Engineer: A phenylalanine in an exposed loop is the most distinctive residue of this site. It belongs to a grapevine protein, the retrotransposon Copia-like N-terminal domain-containing protein, and our binder is a nanobody. Which binder residues gather around it at the start?
Target sequence: MAFSSSASSNVIFAPPNIGHLVSIKLSDTNYLIWSSQIVLVLKSHDLMGFVDGFEPCPSKSLDGSLNPAYILWNKKDQCVLSWINATLSDKVLASVYGITSAREVWSSLANKFASQSRTRVHHLKRKL
Starting nanobody: EVQLVESGGGLVQAGGSLRLSCVASGITFNIYAMAWYRQPPGNERDWVATINDDRSKYADSVKGRFTVSRDNAKNTLYLQMNSLEPEDTATYYCWDYFNDIWGQGTLVTVSS

Here is the predicted structure of the unmutated complex.
Amino acid sequence: MAFSSSASSNVIFAPPNIGHLVSIKLSDTNYLIWSSQIVLVLKSHDLMGFVDGFEPCPSKSLDGSLNPAYILWNKKDQCVLSWINATLSDKVLASVYGITSAREVWSSLANKFASQSRTRVHHLKRKL
Amino acid sequence: EVQLVESGGGLVQAGGSLRLSCVASGITFNIYAMAWYRQPPGNERDWVATINDDRSKYADSVKGRFTVSRDNAKNTLYLQMNSLEPEDTATYYCWDYFNDIWGQGTLVTVSS
Repeated sequence: MAFSSSASSNVIFAPPNIGHLVSIKLSDTNYLIWSSQIVLVLKSHDLMGFVDGFEPCPSKSLDGSLNPAYILWNKKDQCVLSWINATLSDKVLASVYGITSAREVWSSLANKFASQSRTRVHHLKRKL
Repeated sequence: EVQLVESGGGLVQAGGSLRLSCVASGITFNIYAMAWYRQPPGNERDWVATINDDRSKYADSVKGRFTVSRDNAKNTLYLQMNSLEPEDTATYYCWDYFNDIWGQGTLVTVSS
């Protein structure tokens, strides 16, 4: 119960084509620009909670039955996941293949590109 | 690797207050959520409150009584608990969304 979000979320949720709203595919060199475009799309559809942690997954069961809030949550989570995957270059998509939640794919990408930047800076500093 | 350590739990009378702390000993990202959960004796872990650098959100059972806050310079998450009730008795856990890690918990006991 404490994990349930408001049932006022729109249950009629057909994922739009976001290709025209996200103009680039994520590659080794453009994480910040890519992420800013995805965040804009997510905020405009009230879906940011699926990647920033403010839309926690509800209990799958409610009073012994399948929880309708969980079903809606999962549809939105999978929509966000599909949007993220569709904006990845082939190389990046291969590196996150098999991840099944929006949070996990988002955090994996943030770790990968933030770690690459930090590692590259540390490497250069040590060579000096 | 990130580690979370909760503290500040203890025994308190109904109507009293406590402040819990959760110190993170690694990299966390302020734009992502951290949260408090609690596990009453013999029950499942329940969500209590969530915060990031933009907003906070509370379970209905604690709204108006509990306040979550964060000190980014100290990498510490707080839970201020006021007007405590015996039903608030639980082990309280800190959770970091980005790393998907939990602390060890701190016990809060509210006596009638």

Analyst: Numbering each chain sequentially as shown, that residue is the target's Phe54. The binder's Ala33, Thr50, Asn52, Arg55 and Lys57 all touch it. Next to it, Arg55 pairs its charge with the target's Asp52, and Tyr32 contacts Trp106. From the third CDR loop, Tyr97 lies over Val51 to Gly53, Phe98 sits against Ser107, Ala110 and Asn111, and Asp100 pairs with Arg103. The complexes are computer models, and every verdict on binding is a prediction drawn from them, not a measurement.

Engineer: Then I'll call the best design so far the incumbent, beginning with this one. Does phenylalanine in place of Thr50, in the second CDR loop, improve complementarity with the target?

Analyst: No, binding is predicted to worsen, and by a lot. Thr50 is a small side chain resting on the target's Phe54. With phenylalanine there, the model finds no placement it trusts. The likely reason is size: a large ring may not fit where threonine does. The incumbent stands.

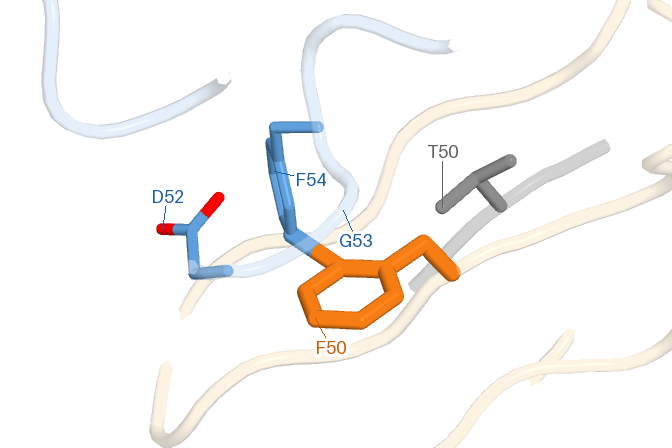
Phenylalanine in place of Thr50, with the old side chain in gray, the new one in orange and the target's Asp52, Gly53 and Phe54 in blue. Dashes in these pictures mark polar contacts in a single prediction; the description keeps to bonds found in a majority of the models.

Engineer: Is the double mutant with tyrosine in place of Arg55 and serine in place of Asp100 predicted to bind the target more strongly?

Analyst: No, it appears to bind far more weakly, and the predicted pose is lost. Arg55 forms a salt bridge with the target's Asp52, and Asp100 forms one with the target's Arg103. Neither replacement carries a charge, so losing both pairs probably hurts, though the two mutations can't be separated here. Neither is kept.

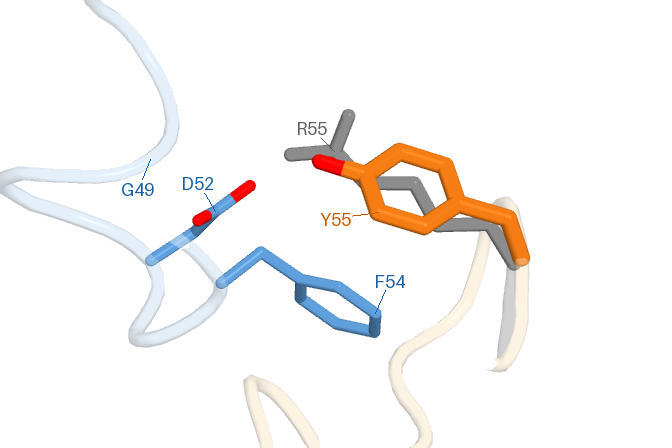
Tyrosine in place of Arg55, laid onto the earlier design's pose, near the target's Gly49, Asp52 and Phe54.

Engineer: Had the design carried leucine in place of Asn52 and threonine in place of Tyr97, would it hold the target more firmly?

Analyst: Yes, much more firmly, by the prediction. Leu52 still covers the target's Phe54 and now touches Asp52 as well. Thr97 gives up most of what Tyr97 reaches, keeping Gly53 and adding a hydrogen bond from its own backbone to Arg103. The contacts don't clearly explain so large a gain, and neither mutation can claim it alone. Both carry forward in the new incumbent.

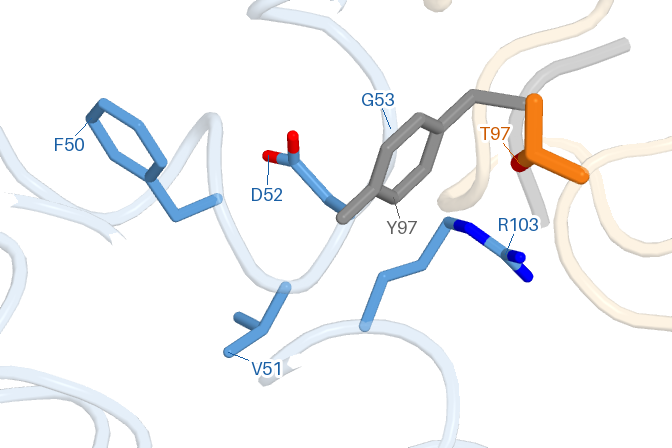
Threonine in place of Tyr97, near the target's Phe50, Val51, Asp52, Gly53 and Arg103.

Engineer: I was wondering whether you might tell me if asparagine in place of Leu52, together with proline in place of the binder's Asp53, makes this a weaker binder.

Analyst: Yes, a much weaker binder, as modelled. Asn52 hydrogen-bonds to the target's Asp52 and still touches Phe54, while position 53 has no steady contact before or after. The whole pose shifts, and Arg55 now also pairs with the target's Asp46. One polar contact evidently doesn't compensate, but this mutant can't say which mutation does the harm. Leu52 and Asp53 stay.

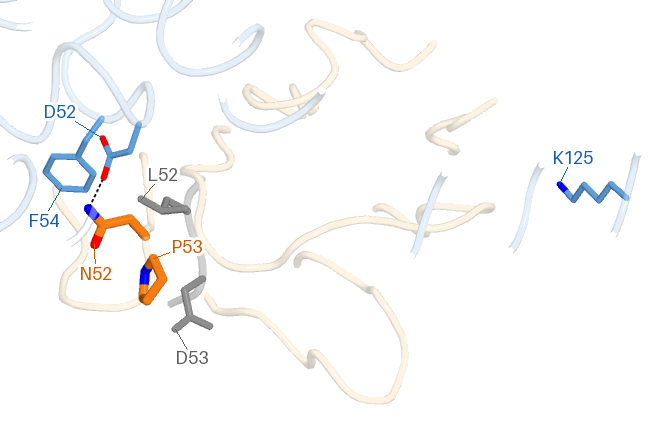
Asparagine in place of Leu52 and proline in place of Asp53, near the target's Asp52, Phe54 and Lys125.

Engineer: Take the proline by itself, then. Rank proline in place of Asp53 against the incumbent: which binds the target more strongly?

Analyst: The incumbent, by a wide margin in the predictions. So the proline is damaging even with Leu52 present. Since residue 53 makes no steady contact either way, the interface doesn't show why. Proline's rigid ring may disturb the loop, but that is only an inference. Asp53 remains.

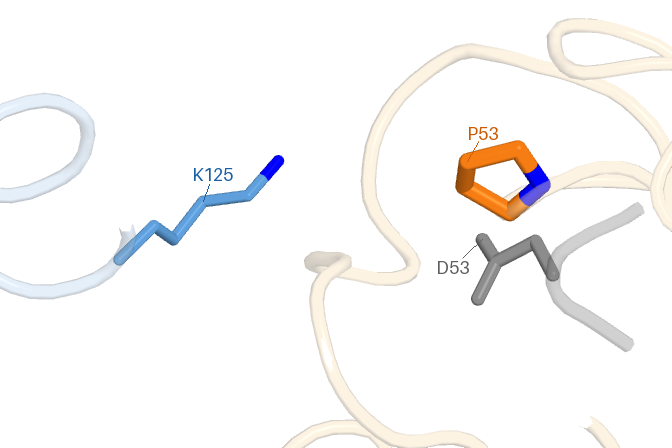
Proline in place of Asp53, near the target's Lys125.

Engineer: Rate methionine in place of Phe29 plus glycine in place of Asn30, both in the first CDR loop, as positive, negative or null for affinity.

Analyst: Negative, most likely, and plainly so, though the pose survives. Neither residue has a steady target contact before or after, so the contacts offer no explanation. An indirect effect on the shape of the loop is possible, and the pair leaves open which mutation matters. The incumbent keeps Phe29 and Asn30.

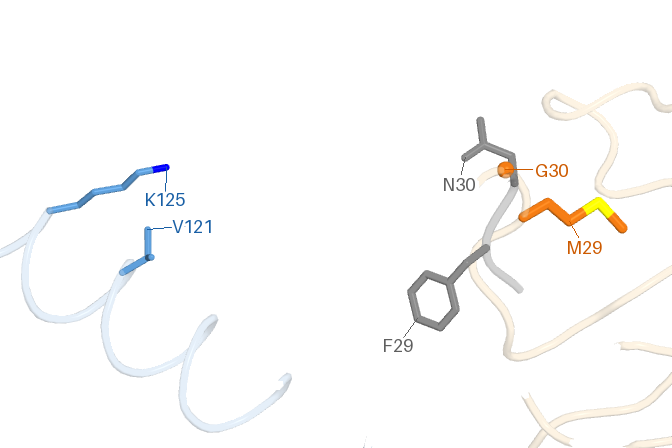
Methionine in place of Phe29 and glycine in place of Asn30, near the target's Val121 and Lys125.

Engineer: Does serine in place of Trp95, at the start of the third CDR loop, improve complementarity at the interface?

Analyst: No, binding is expected to worsen greatly. Trp95 lies against the target's Arg103, and Ser95 touches nothing steadily. Its neighbors rearrange: Phe98 picks up Val51 and Asp52 but loses Ala110, and Tyr32 loses its packing on Trp106. Serine is probably too small to replace the tryptophan's broad surface. Trp95 stays.

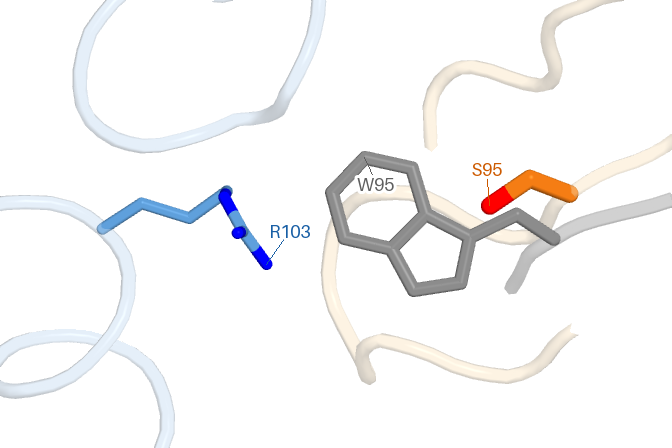
Serine in place of Trp95, near the target's Arg103.

Engineer: Is the mutant with threonine in place of Lys57 predicted to bind more strongly?

Analyst: No, it appears to bind far more weakly, with no dependable pose. In the incumbent, Lys57 does three jobs: its side chain hydrogen-bonds to the backbone of the target's Phe54, it lies along that residue, and it pairs its charge with Glu55. Threonine is shorter and uncharged, so it can't make the salt bridge, which plausibly accounts for much of the loss. The lysine is retained.

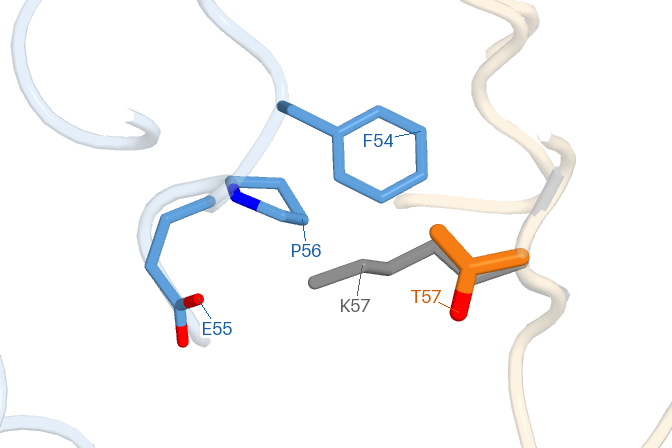
Threonine in place of Lys57, near the target's Phe54, Glu55 and Pro56.

Engineer: Had the design carried glycine in place of Asn30 and phenylalanine in place of Leu52, would it hold on more firmly?

Analyst: No, far less firmly, according to the model, which can't settle on a pose. Asn30 has no steady contact to lose, whereas Leu52 rests on the target's Asp52 and Phe54. The bulk of a phenylalanine at 52 is one possible cause, but the glycine comes with it, so the blame can't be assigned. The incumbent is unchanged.

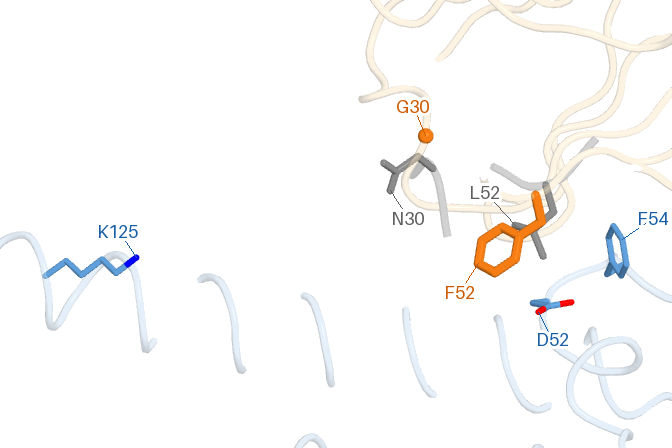
Phenylalanine in place of Leu52 and glycine in place of Asn30, near the target's Asp52, Phe54 and Lys125.

Engineer: I was wondering whether tryptophan in place of Tyr32, with glutamate in place of Ala33, makes this a weaker binder of the target.

Analyst: Yes, a much weaker one in the predictions, and again the pose dissolves. Tyr32 packs on the target's Asp52 and Trp106 and hydrogen-bonds to Trp106. Ala33 sits against Gly53 and shares a backbone-to-backbone hydrogen bond with Asp52. Glutamate would bring a negative charge close to that aspartate, a likely problem, but the tryptophan's share is unknown. Both original residues remain.

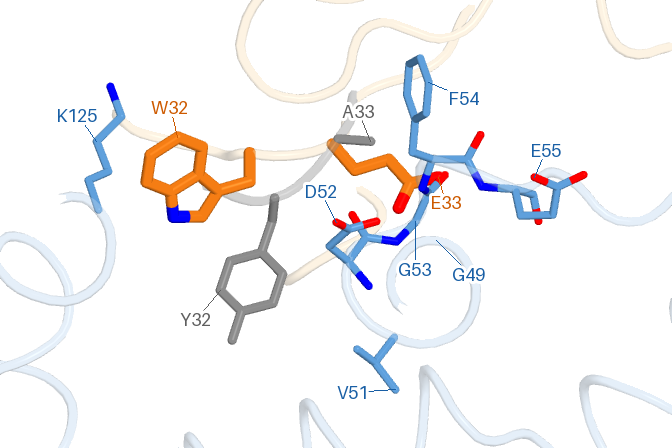
Tryptophan in place of Tyr32 and glutamate in place of Ala33, laid onto the earlier design's pose, near target residues including Asp52, Gly53 and Phe54.

Engineer: Rank methionine in place of Phe98 against the incumbent: which binds the target more strongly?

Analyst: The incumbent does, by a large predicted margin. Phe98 packs against Ser107, Ala110 and Asn111 on a helix of the target. Met98 only grazes Ser107 and Asn111 and no longer meets Ala110. Methionine is nonpolar too, so the missing aromatic ring is the probable difference. Phe98 stays.

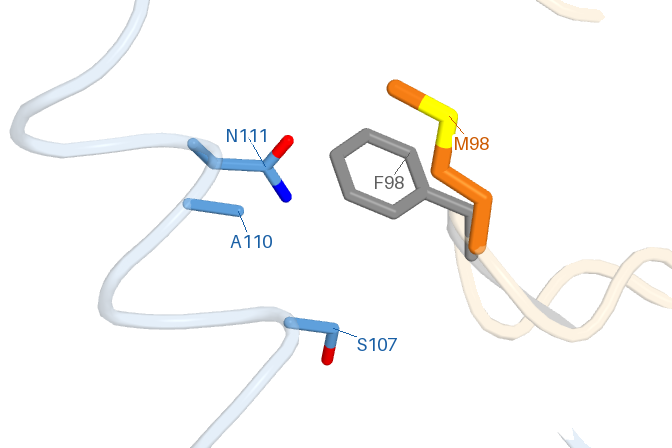
Methionine in place of Phe98, near the target's Ser107, Ala110 and Asn111.

Engineer: Rate valine in place of Ala33 as positive, negative or null for affinity.

Analyst: Negative, most likely, and strongly so: the model loses its confident pose. Ala33 lies close to the target's Gly53 and Asp52. Valine is uncharged like alanine but bulkier, which suggests there is little spare room here. The alanine is kept.

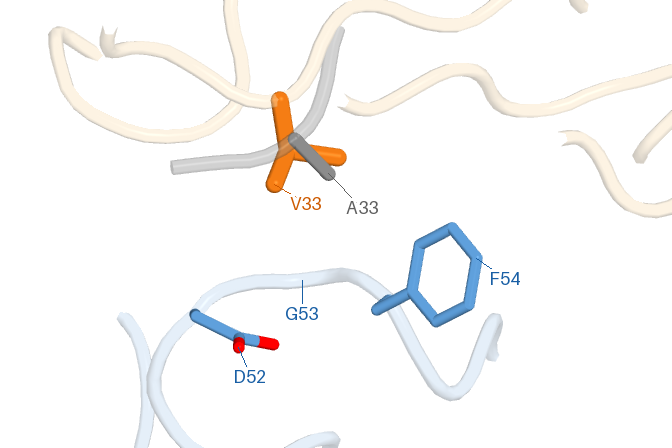
Valine in place of Ala33, near the target's Asp52, Gly53 and Phe54.

Engineer: Does tryptophan in place of Thr97 improve complementarity with the target?

Analyst: Yes, binding is predicted to improve by a large step. Thr97 meets only Gly53 and, through its backbone, Arg103. Trp97 spreads over the target's Val51, Asp52, Gly53 and Arg103. Phe98 now makes a backbone hydrogen bond to Arg103, and Asp100 packs on that arginine too. The larger aromatic surface is the likely source of the gain, and with a single mutation the credit is clear. Trp97 joins Leu52 in the new incumbent.

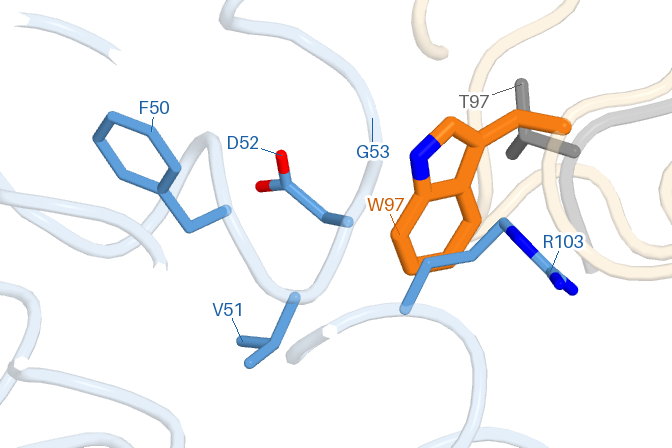
Tryptophan in place of Thr97, near the target's Phe50, Val51, Asp52, Gly53 and Arg103.

Engineer: Is the mutant with tryptophan in place of Thr50 predicted to bind the target more strongly?

Analyst: No, it appears plainly weaker, even though it touches more. Trp50 adds Gly53 and Pro56 to the Phe54 contact, and Trp97 reaches Phe50. Meanwhile Lys57 loses its salt bridge with the target's Glu55. Perhaps the bulky ring disrupts that charge pair, at a cost the extra packing doesn't cover. Thr50 stays.

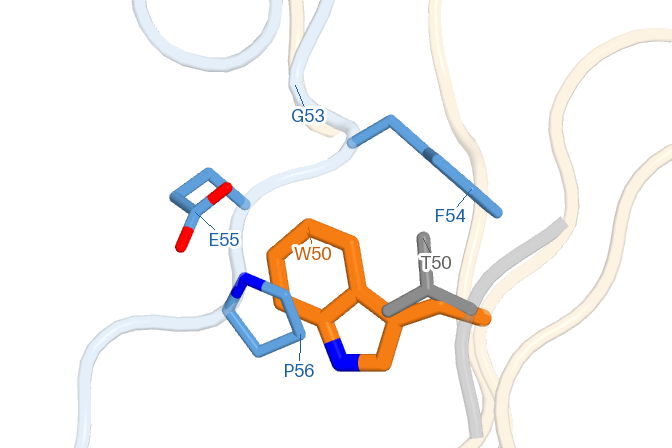
Tryptophan in place of Thr50, near the target's Gly53, Phe54, Glu55 and Pro56.

Engineer: Had the design carried leucine in place of Lys57, would it hold the target more firmly?

Analyst: No, far less firmly, as computed, and without a trustworthy pose. Leucine could offer a greasy surface to Phe54, but it has no charge for Glu55 and can't hydrogen-bond to the backbone of Phe54. Like threonine earlier, it suggests that the lysine's polar, charged end is needed. Lys57 is kept.

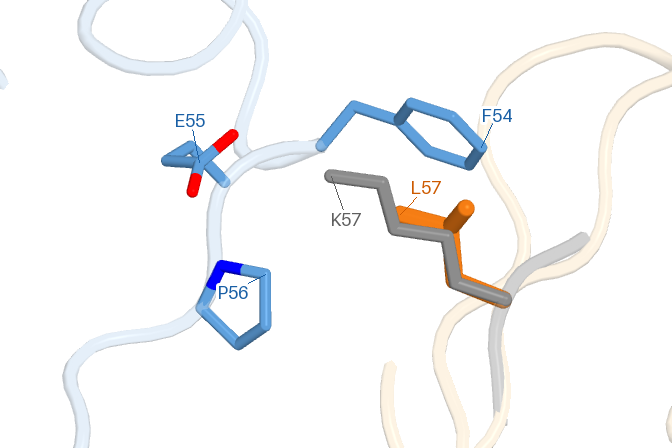
Leucine in place of Lys57, laid onto the earlier design's pose, near the target's Phe54, Glu55 and Pro56.

Engineer: I was wondering whether serine in place of Tyr32, along with isoleucine in place of Leu52, makes this a weaker binder.

Analyst: Yes, much weaker by prediction, with the pose gone. Serine lacks the ring that Tyr32 lays against the target's Asp52 and Trp106. Isoleucine is close to leucine in size and polarity, so the serine looks the likelier culprit, but the pair doesn't prove it. Neither mutation is adopted.

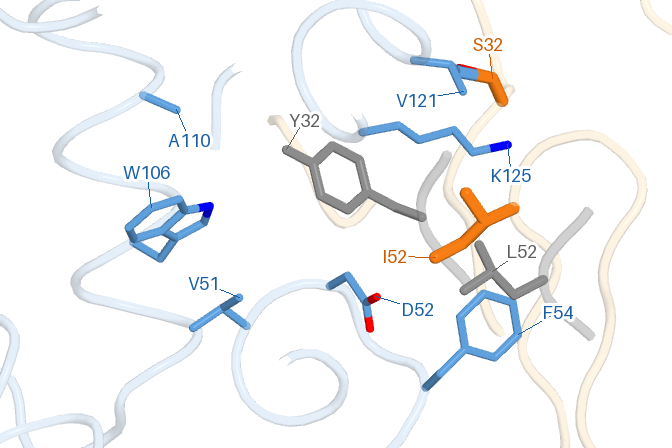
Isoleucine in place of Leu52 and serine in place of Tyr32, near target residues including Asp52, Phe54 and Trp106.

Engineer: Rank lysine in place of Leu52 against the incumbent: which binds more strongly?

Analyst: Neither; the predictions put them about level. Lys52 touches the same two target residues, Asp52 and Phe54, as Leu52 does. Its long chain can probably cover them much as leucine does, and its charge brings no visible advantage. With nothing gained, Leu52 remains.

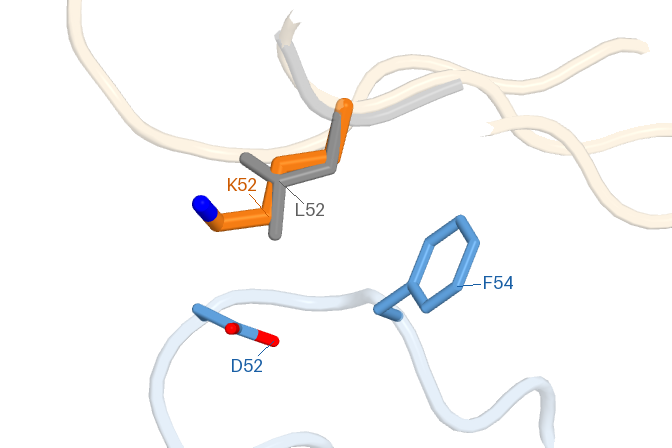
Lysine in place of Leu52, near the target's Asp52 and Phe54.

Engineer: Rate tyrosine in place of Trp97 as positive, negative or null for affinity.

Analyst: Negative, most likely, and by a large amount. Tyr97 keeps the packing on Val51, Asp52, Gly53 and Arg103, and its side chain even adds a hydrogen bond to the backbone of Phe50. The contacts therefore don't explain the drop. Tryptophan's larger ring system may matter, but that is a guess. Trp97 holds its place.

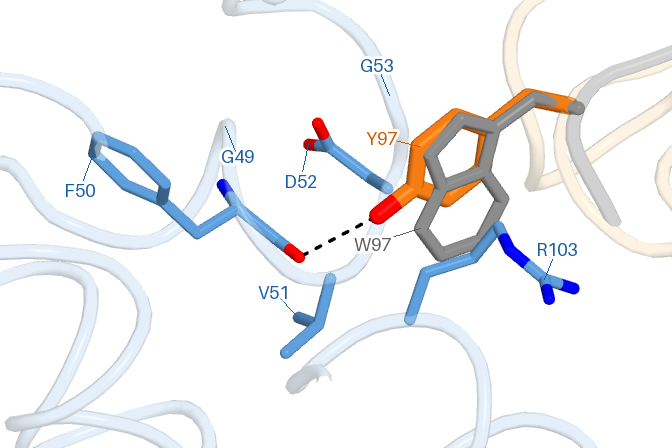
Tyrosine in place of Trp97, near target residues including Phe50, Val51, Asp52, Gly53 and Arg103.

Engineer: Which design stands as the overall best?

Analyst: The one that differs from the start by leucine in place of Asn52 and tryptophan in place of Tyr97. It is predicted to bind far better than the starting nanobody, with a confident modelled interface.
Final design: EVQLVESGGGLVQAGGSLRLSCVASGITFNIYAMAWYRQPPGNERDWVATILDDRSKYADSVKGRFTVSRDNAKNTLYLQMNSLEPEDTATYYCWDWFNDIWGQGTLVTVSS

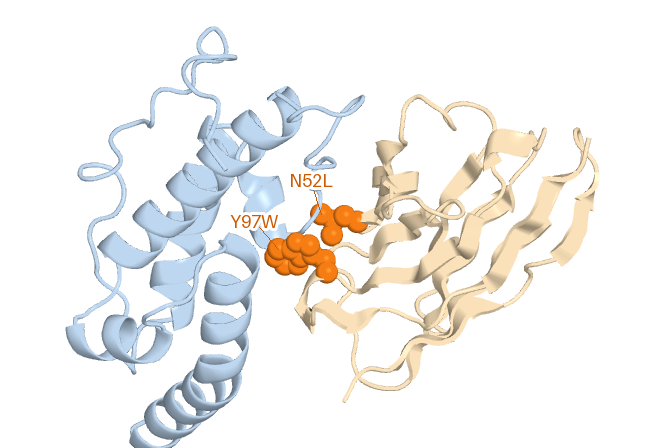
The whole final complex, with the target in pale blue, the binder in pale orange and the side chains that differ from the start as orange spheres.

Engineer: So what does this target want from a binder?

Analyst: The predictions favor a large aromatic at 97, over the target's Val51 to Gly53 and Arg103. Tryptophan there beats both threonine and tyrosine. They also favor phenylalanine at 98 against the helix, and tryptophan at 95 beside Arg103. Around the target's Phe54, they favor small residues at 33 and 50, since bulkier ones do worse at each, and a lysine at 57 that can also pair with Glu55. Position 52 accepts leucine or lysine equally; the other residues tried there come with second mutations, so their own effects stay uncertain.

Keeping Tyr32 against Trp106, Arg55 paired with Asp52 and Asp100 paired with Arg103 looks prudent, though these are only ever changed in company. Proline at 53 is best avoided, and changes at 29 and 30 call for caution, even though none of these positions touches the target steadily. And more contact isn't always better: tryptophan at 50 gains packing and still loses ground.